# Fitting a minibinder to a DUF2917 protein from Novosphingobium

The surface this binder covers is mostly beta strand. It belongs to a DUF2917 domain-containing protein from Novosphingobium, and mixes nonpolar side chains with charged ones, bordered by loops.

Target sequence, possibly one domain of the protein: MIAREVRRHDDGAIPPVPAERSSTRLRVTGKLQLAQRGPVLLTDDGAWLLETEKDLRSLVGQTIVAEGERHGLDHLRVDYAAPARDRP

The 94-residue starting binder: SAREESIEYFERILRGDAFLADPDINVIDVDPADLDPDDVDIEEDELDVDLPGYSFYVRDPNTGRFVRVPVPAAAFSREFIRNLRRVIRRYLRQ

This is the structural model for those sequences.
Amino acid sequence: MIAREVRRHDDGAIPPVPAERSSTRLRVTGKLQLAQRGPVLLTDDGAWLLETEKDLRSLVGQTIVAEGERHGLDHLRVDYAAPARDRP
Amino acid sequence: SAREESIEYFERILRGDAFLADPDINVIDVDPADLDPDDVDIEEDELDVDLPGYSFYVRDPNTGRFVRVPVPAAAFSREFIRNLRRVIRRYLRQ
């Protein structure tokens, strides 16, 4: 076992938090499309339903990087989105 | 039958449990008011459904997430896909 950080036995133990439990932040790259029920981000193996207050219409049809918090099983609450093509 | 399977798949799309993506179309879901399952001209079960550019996304009941799957060969005709695409494009123009 490689545990080299300060070990705390009983003080404010960090609960085991799987990636999708609480405010799990994700960065997902995919193609943005607009469905009747809201924007969706299409990836090679699946899709995310996006929740955002941002206007994403200028990005529709493009491959974008979206960042946000996972909500539930299939939603991503996005607070950052930008085209993925720009890699200067 | 192929027609009945297509109608059932349309119902998944209308519920938000599946959608179809075309690289040239920005809308994958359809408004139920714009579709009548009996209005689709499904020609037969000998359908050329291997249409380029289409991808299906179906909600996996085990994970609750959409997964990408091949377009079902027996459930959809080329004309059916064109009609769905036409409805999606009409939705985009609102």
């Amino acid at each position: 076992m490689i545990a080299r950080e300060v070990r705390r036995h009983d003080d404010g133990a960090i609960p085991p938090v799987p990636a999708e439990r609480s405010s799990t932040r994700l960065r997902v790259t995919g193609k943005l499309q607009l469905a009747q029920r809201g924007p969706v981000l299409l990836t090679d193996d699946g899709a995310w339903l996006l929740e955002t207050e941002k206007d994403l219409r200028s990005l529709v049809g493009q491959t974008i990087v979206a960042e946000g918090e996972r909500h539930g099983l299939d939603h991503l609450r996005v607070d950052y989105a930008a085209p993925a093509r720009d890699r200067p | 039958s192929a027609r009945e399977e297509s109608i059932e798949y349309f119902e998944r799309i209308l519920r938000g449990d599946a959608f179809l993506a075309d690289p040239d179309i920005n809308v994958i879901d359809v408004d139920p008011a714009d579709l009548d399952p009996d209005d689709v001209d499904i020609e037969e079960d000998e359908l050329d459904v291997d249409l380029p550019g289409y991808s299906f996304y179906v909600r996996d009941p085990n994970t609750g997430r959409f997964v990408r799957v091949p377009v079902p060969a027996a459930a959809f005709s080329r004309e059916f896909i064109r009609n769905l695409r036409r409805v999606i494009r009409r939705y985009l123009r609102q």

All structures and binding changes here are computed, not measured in the lab. Each design makes several substitutions at once in the best binder so far, and is compared with it.

## Aspartate 22 to arginine, valine 27 to alanine, arginine 68 to glycine

Once these substitutions are adopted, the binder is predicted to bind more loosely. Val27, in a binder loop, rests against target Ala35, while the other two residues only graze the target. Alanine offers less nonpolar surface, but the model cannot place this variant reliably, so its contacts are unknown.

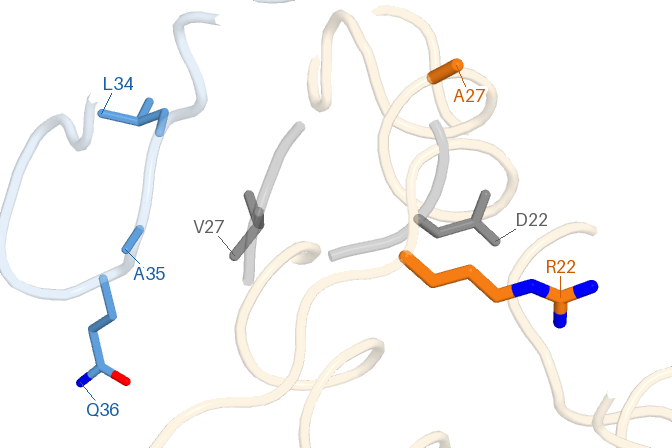
Valine 27 to alanine and aspartate 22 to arginine, overlaid on the earlier pose near Ala35, with old side chains gray, new ones orange and target residues blue. Throughout, dashed lines are the polar contacts of just the one model drawn; the discussion ignores those that don't recur across predictions.

## Valine 27 to leucine, arginine 65 to lysine, arginine 68 to serine

If you make these changes, predicted binding goes down. Arg65, on the binder's third strand, lies against target Trp48, Leu73 and Asp74. Lysine keeps the charge but lacks arginine's flat tip, which can stack on aromatic rings. No dependable pose emerges to test that explanation.

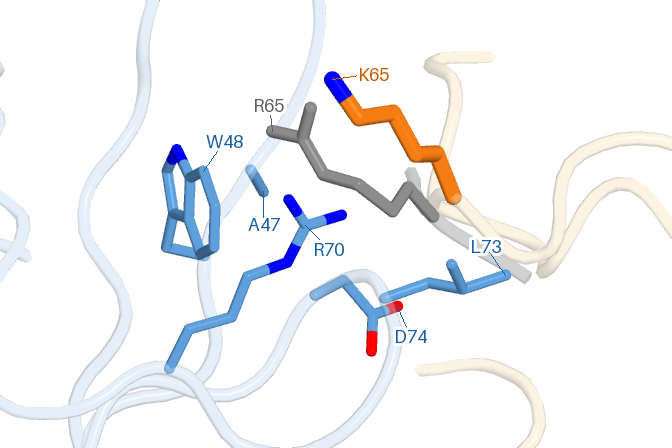
Arginine 65 to lysine, near target Trp48, Arg70 and Asp74.

## Leucine 14 to phenylalanine, isoleucine 28 to arginine, phenylalanine 66 to valine

If we introduce these three, we expect looser binding. Only Phe66 has steady contacts beforehand, hydrogen bonding backbone to backbone with target Ala47 and covering Ala47 and Leu49. Valine may be too short for that patch, though the new pose is uncertain.

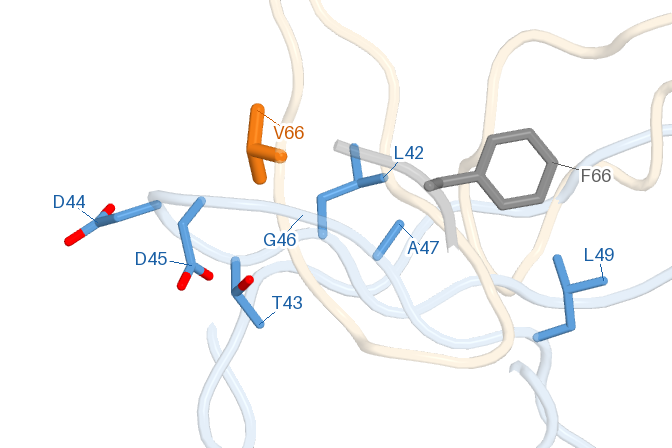
Phenylalanine 66 to valine, overlaid on the earlier pose near target Ala47 and Leu49.

## Isoleucine 13 to tryptophan, isoleucine 28 to leucine, tyrosine 91 to phenylalanine

This variant is predicted to bind more weakly than the best design so far. Ile13, in the binder's first helix, brushes target Arg37, and the other two make no lasting contact. With no reliable new pose, the contacts don't explain the loss.

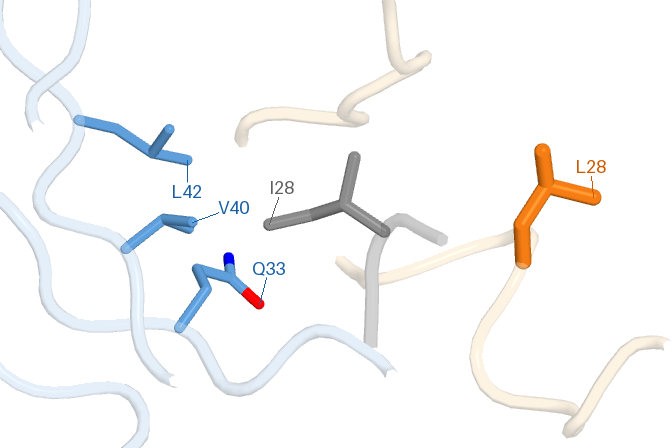
Isoleucine 28 to leucine, overlaid on the earlier pose near target Gln33, Val40 and Leu42.

## Isoleucine 13 to leucine, isoleucine 25 to leucine, valine 27 to isoleucine, arginine 68 to lysine

For this binder, these substitutions help predicted binding greatly, and all four carry forward. The pose shifts. Loop residue 25, which only skimmed target Gln33, now hydrogen bonds to it through the backbone and nestles against target Lys31 and Leu42. Ile27 moves from target Ala35 to Gln33 and Leu42. Lys68, where arginine made only glancing contact, pairs backbones with target Asp45. Leu13 has no steady partner.

The binder's Asp24 and Asn26 add hydrogen bonds to target Lys31 and Gln33, while its Asp29 loses a salt bridge to target Arg37. A closer fit of loop to strand probably explains the gain, but no single substitution can claim it.

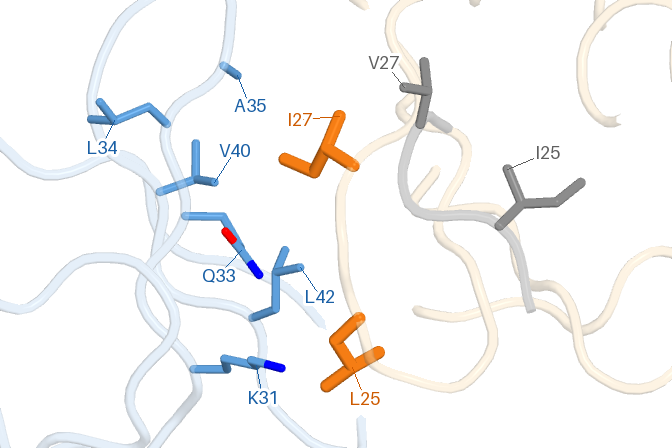
Valine 27 to isoleucine and isoleucine 25 to leucine, with the old binder overlaid on the new pose near target Lys31, Gln33 and Leu42.

## Phenylalanine 19 to valine, leucine 25 to glutamate, arginine 65 to lysine, lysine 68 to isoleucine

With this set adopted, the modelled binder holds on far more loosely and has no trustworthy pose. Phe19, on its first strand, was covering target Ala35 and Val40. Shrinking it while putting a charge at position 25 plausibly spoils two nonpolar contacts at once.

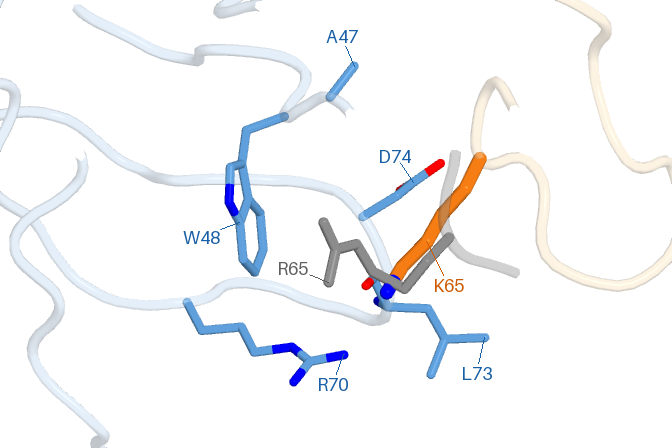
Arginine 65 to lysine, overlaid on the earlier pose near target Trp48 and Asp74.

## Glycine 16 to aspartate, aspartate 24 to glutamate, phenylalanine 66 to threonine

Make these changes and computed binding drops sharply. All three positions had backbone hydrogen bonds, to target Arg37, Lys31 and Ala47 respectively. The new pose is unresolved, but the loop may need glycine's flexibility, and threonine is a small, polar replacement for a ring.

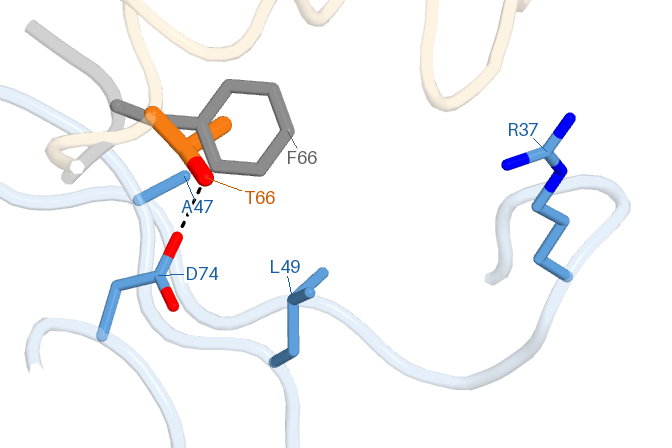
Phenylalanine 66 to threonine, near target Ala47 and Leu49.

## Glycine 16 to threonine, aspartate 24 to glutamine, aspartate 29 to serine, valine 67 to asparagine

If we introduce these, we expect much looser binding. Asp29 and Val67 hardly reach the target, which leaves the hydrogen-bonding loop residues Gly16 and Asp24 as likelier causes. Without a credible pose, that remains an inference.

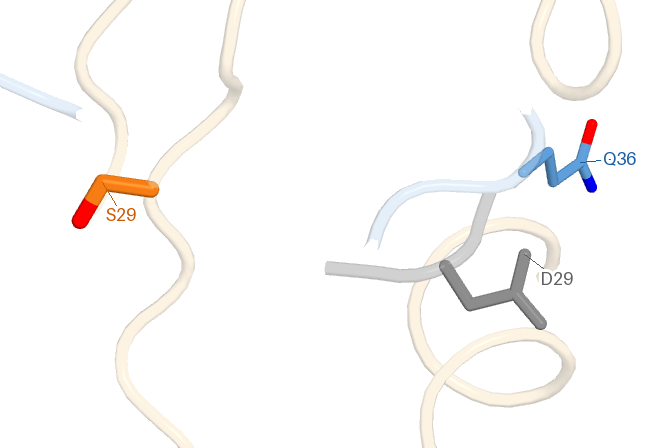
Aspartate 29 to serine, overlaid on the earlier pose near target Gln36.

## Aspartate 17 to phenylalanine, leucine 25 to aspartate, arginine 59 to tyrosine

This variant is predicted to bind much more weakly than the best design so far. Phe17 gains contact with target Arg37, and Asp25 keeps leucine's partners, though it sets a charge against nonpolar target Leu42. On the binder's second strand, Tyr59 touches target Asp74 but cannot form arginine's salt bridge. The binder's Asn26 and Tyr57 also lose hydrogen bonds, so the cost may be shared.

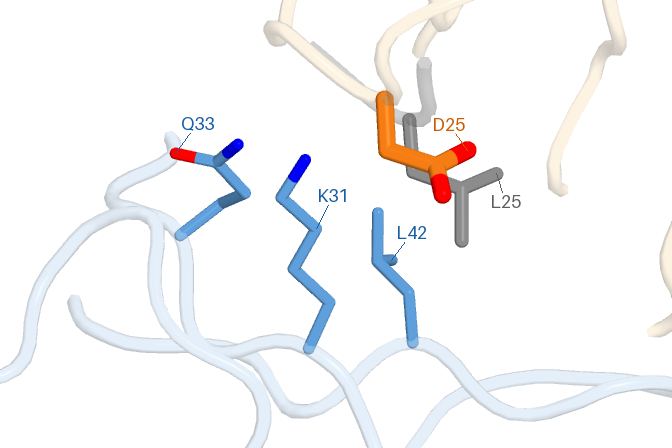
Leucine 25 to aspartate, near target Lys31, Gln33 and Leu42.

## Asparagine 26 to aspartate, arginine 65 to serine, lysine 68 to glutamate

These substitutions severely hinder predicted binding, leaving the pose undetermined. Asn26 was hydrogen bonded to target Gln33, Arg65 lay against target Asp74, and Lys68 against target Asp45. Making the binder more negative beside those two acids could cause repulsion.

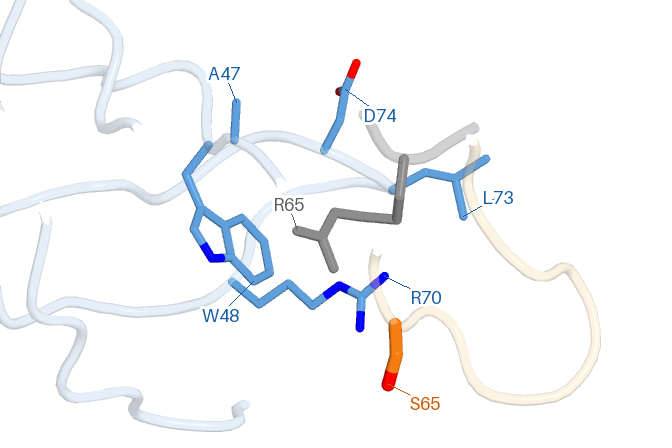
Arginine 65 to serine, overlaid on the earlier pose near target Trp48 and Asp74.

## Asparagine 26 to serine, glycine 64 to arginine, phenylalanine 66 to tyrosine, valine 67 to leucine

Once these are adopted, the binder is expected to bind far more loosely. Serine may fall short of target Gln33, and three changes enlarge side chains on the third strand, including Phe66 beside target Leu49. The model finds no convincing placement to distinguish these causes.

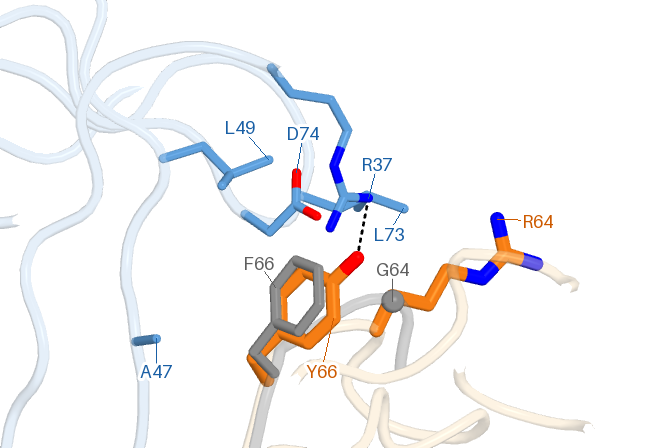
Phenylalanine 66 to tyrosine and glycine 64 to arginine, near target Leu49, Leu73 and Asp74.

## Arginine 3 to glutamate, aspartate 17 to glutamate, alanine 21 to valine

If you make these changes, predicted binding goes up, and all three are kept. Position 3 stays clear of the target, Glu17 grazes target Arg37 as aspartate did, and Val21 just reaches target Leu42. The binder's Arg65 gains a hydrogen bond to the backbone of target Leu73, while its Ile27 leaves Leu42. These small shifts explain the gain only partly.

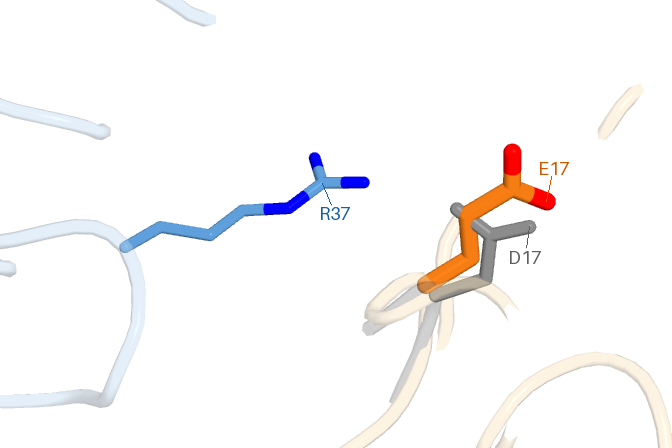
Aspartate 17 to glutamate, near target Arg37.

## Glutamate 5 to glutamine, threonine 63 to serine, leucine 84 to isoleucine

If we introduce these, we expect tighter binding, and this becomes the best design so far. Positions 5 and 84 sit in helices without steady target contact, and loop residue 63 brushes target Leu73 before and after. Their contacts offer no explanation.

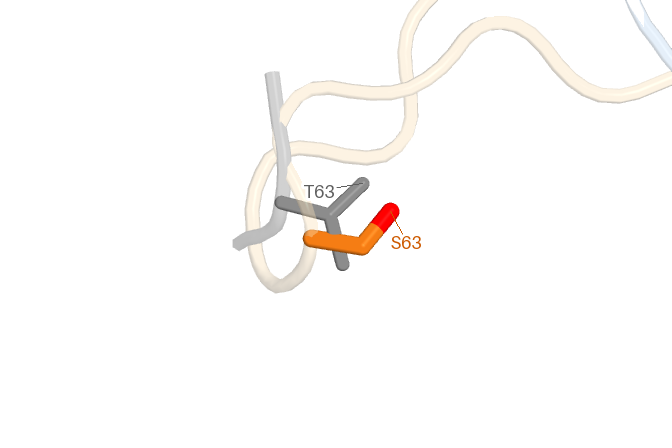
Threonine 63 to serine, with no target residue close enough to draw.

## Glutamate 17 to serine, leucine 25 to methionine, phenylalanine 66 to valine, valine 67 to glycine

This variant is expected to show weaker binding. In the best design so far, Glu17 forms a salt bridge with target Arg37, which serine cannot do. Val66 pairs backbones with target Ala47 but gives up the ring's contacts with Gly46, Leu49 and Asp74. Met25 reaches further, to target Thr43 and Asp44, apparently without making up the difference.

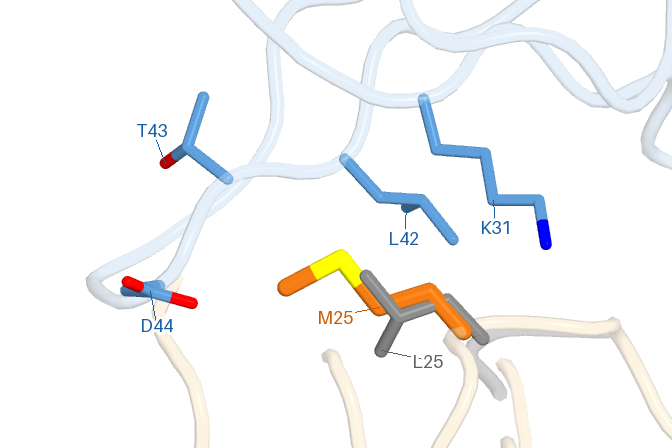
Leucine 25 to methionine, near target Lys31, Leu42, Thr43 and Asp44.

## Arginine 15 to lysine, glutamate 44 to aspartate, proline 52 to serine

For this binder, these substitutions are about neutral for predicted binding, and they are not kept. Residue 15, in the first helix, still hydrogen bonds to target Arg37 through its backbone, which either side chain can allow. The other two have no steady contacts.

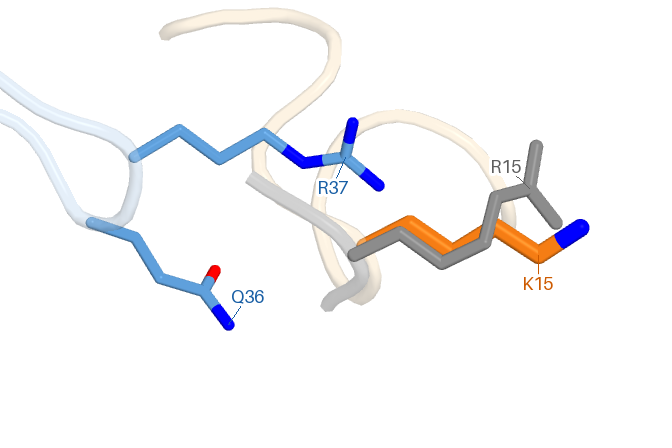
Arginine 15 to lysine, near target Gln36 and Arg37.

## Glycine 16 to lysine, leucine 25 to glutamate, phenylalanine 66 to tyrosine

With these adopted, the modelled binder holds on far more loosely. Lys16 touches target Gln36 but loses glycine's backbone hydrogen bond to it. Glu25 stays beside target Lys31 yet leaves Leu42, suggesting that the nonpolar contact is worth more than a nearby opposite charge. Tyr66 keeps target Ala47 and Leu49, pairing backbones with the former, but loses Gly46 and Asp74.

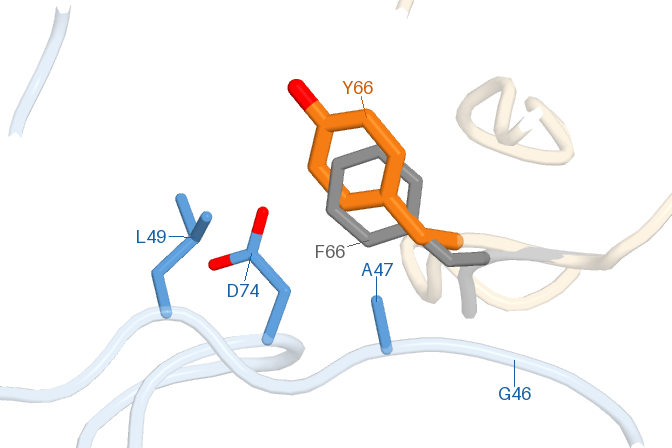
Phenylalanine 66 to tyrosine, near target Gly46, Ala47, Leu49 and Asp74.

## Serine 6 to glycine, arginine 15 to lysine, glutamate 44 to aspartate

Make these changes and computed binding falls steeply. The binder's residues 15 and 17 lose their bonds to target Arg37, and its Gly16 loses the bond to target Gln36. Lys15 and Asp44 were tolerated alongside Ser52, so suspicion falls on Gly6. It makes no steady contact, but glycine could loosen the helix leading into this loop.

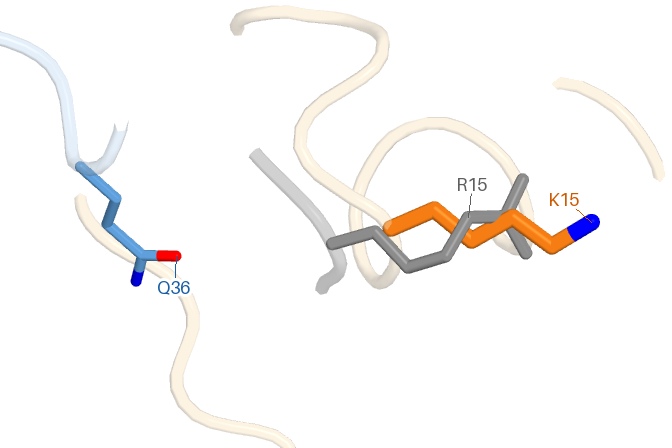
Arginine 15 to lysine, near target Gln36.

## Glutamate 17 to isoleucine, phenylalanine 19 to lysine, tyrosine 57 to lysine, valine 67 to isoleucine

If we introduce these, we expect much looser binding. Phe19 was covering target Ala35, Val40 and Leu49, and Tyr57 was covering target Leu42, Gly46 and Ala47. Lysines probably suit that nonpolar surface poorly, and Ile17 cannot form a salt bridge. The variant's pose is too uncertain to confirm this.

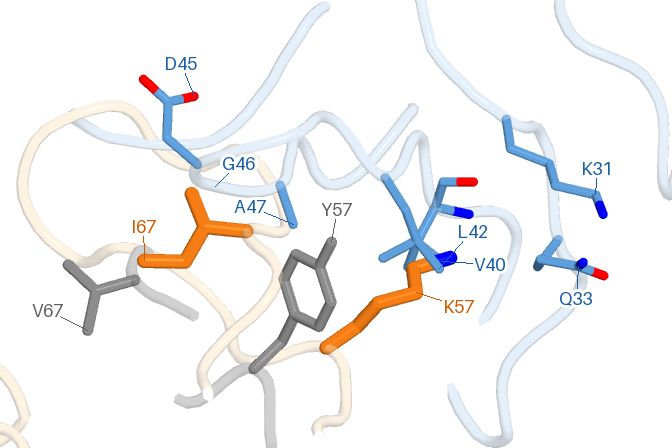
Tyrosine 57 to lysine and valine 67 to isoleucine, overlaid on the earlier pose near target Leu42, Gly46 and Ala47.

## What this target wants from a binder

The best design overall is the one that introduced Gln5, Ser63 and Ile84, on top of the two sets kept earlier. Its modelled interface is confident, and it is predicted to bind far better than the starting binder.

Final sequence: SAEEQSIEYFERLLRGEAFLVDPDLNIIDVDPADLDPDDVDIEEDELDVDLPGYSFYVRDPNSGRFVKVPVPAAAFSREFIRNIRRVIRRYLRQ

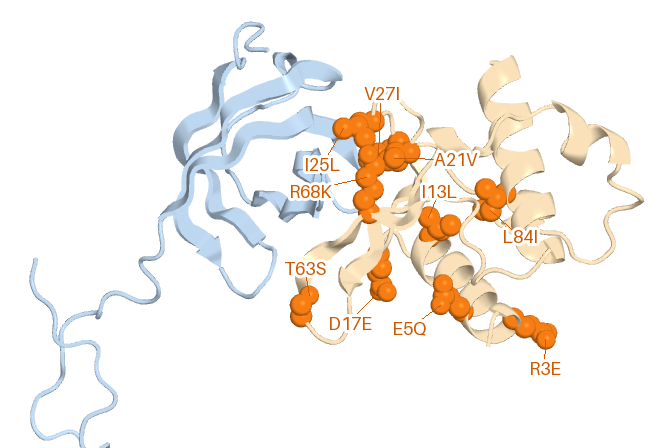
The final complex, with the target pale blue, the binder pale orange and side chains that differ from the start as orange spheres.

Because substitutions came in groups, advice on any one position is an inference. The predictions favor aromatic rings at binder positions 19, 57 and 66, covering the target's nonpolar patch of Ala35, Val40, Leu42, Ala47 and Leu49. They also favor a loop lying along target Lys31 and Gln33, with nonpolar Leu25 and Ile27 for packing and Asp24 and Asn26 for hydrogen bonds.

Around that center, the favored binder uses the backbone of residues 14 to 16 to hold target Gln36 and Arg37. Its Glu17 pairs with target Arg37, its Arg59 with target Asp74, and its Arg65 rests on target Trp48.

The predictions argue against an acid at binder position 25, replacing Gly16, Arg65 or the three rings, and perhaps glycine within the first helix. Even the designs that merely turn Phe66 into tyrosine, among other changes, fare much worse in the model.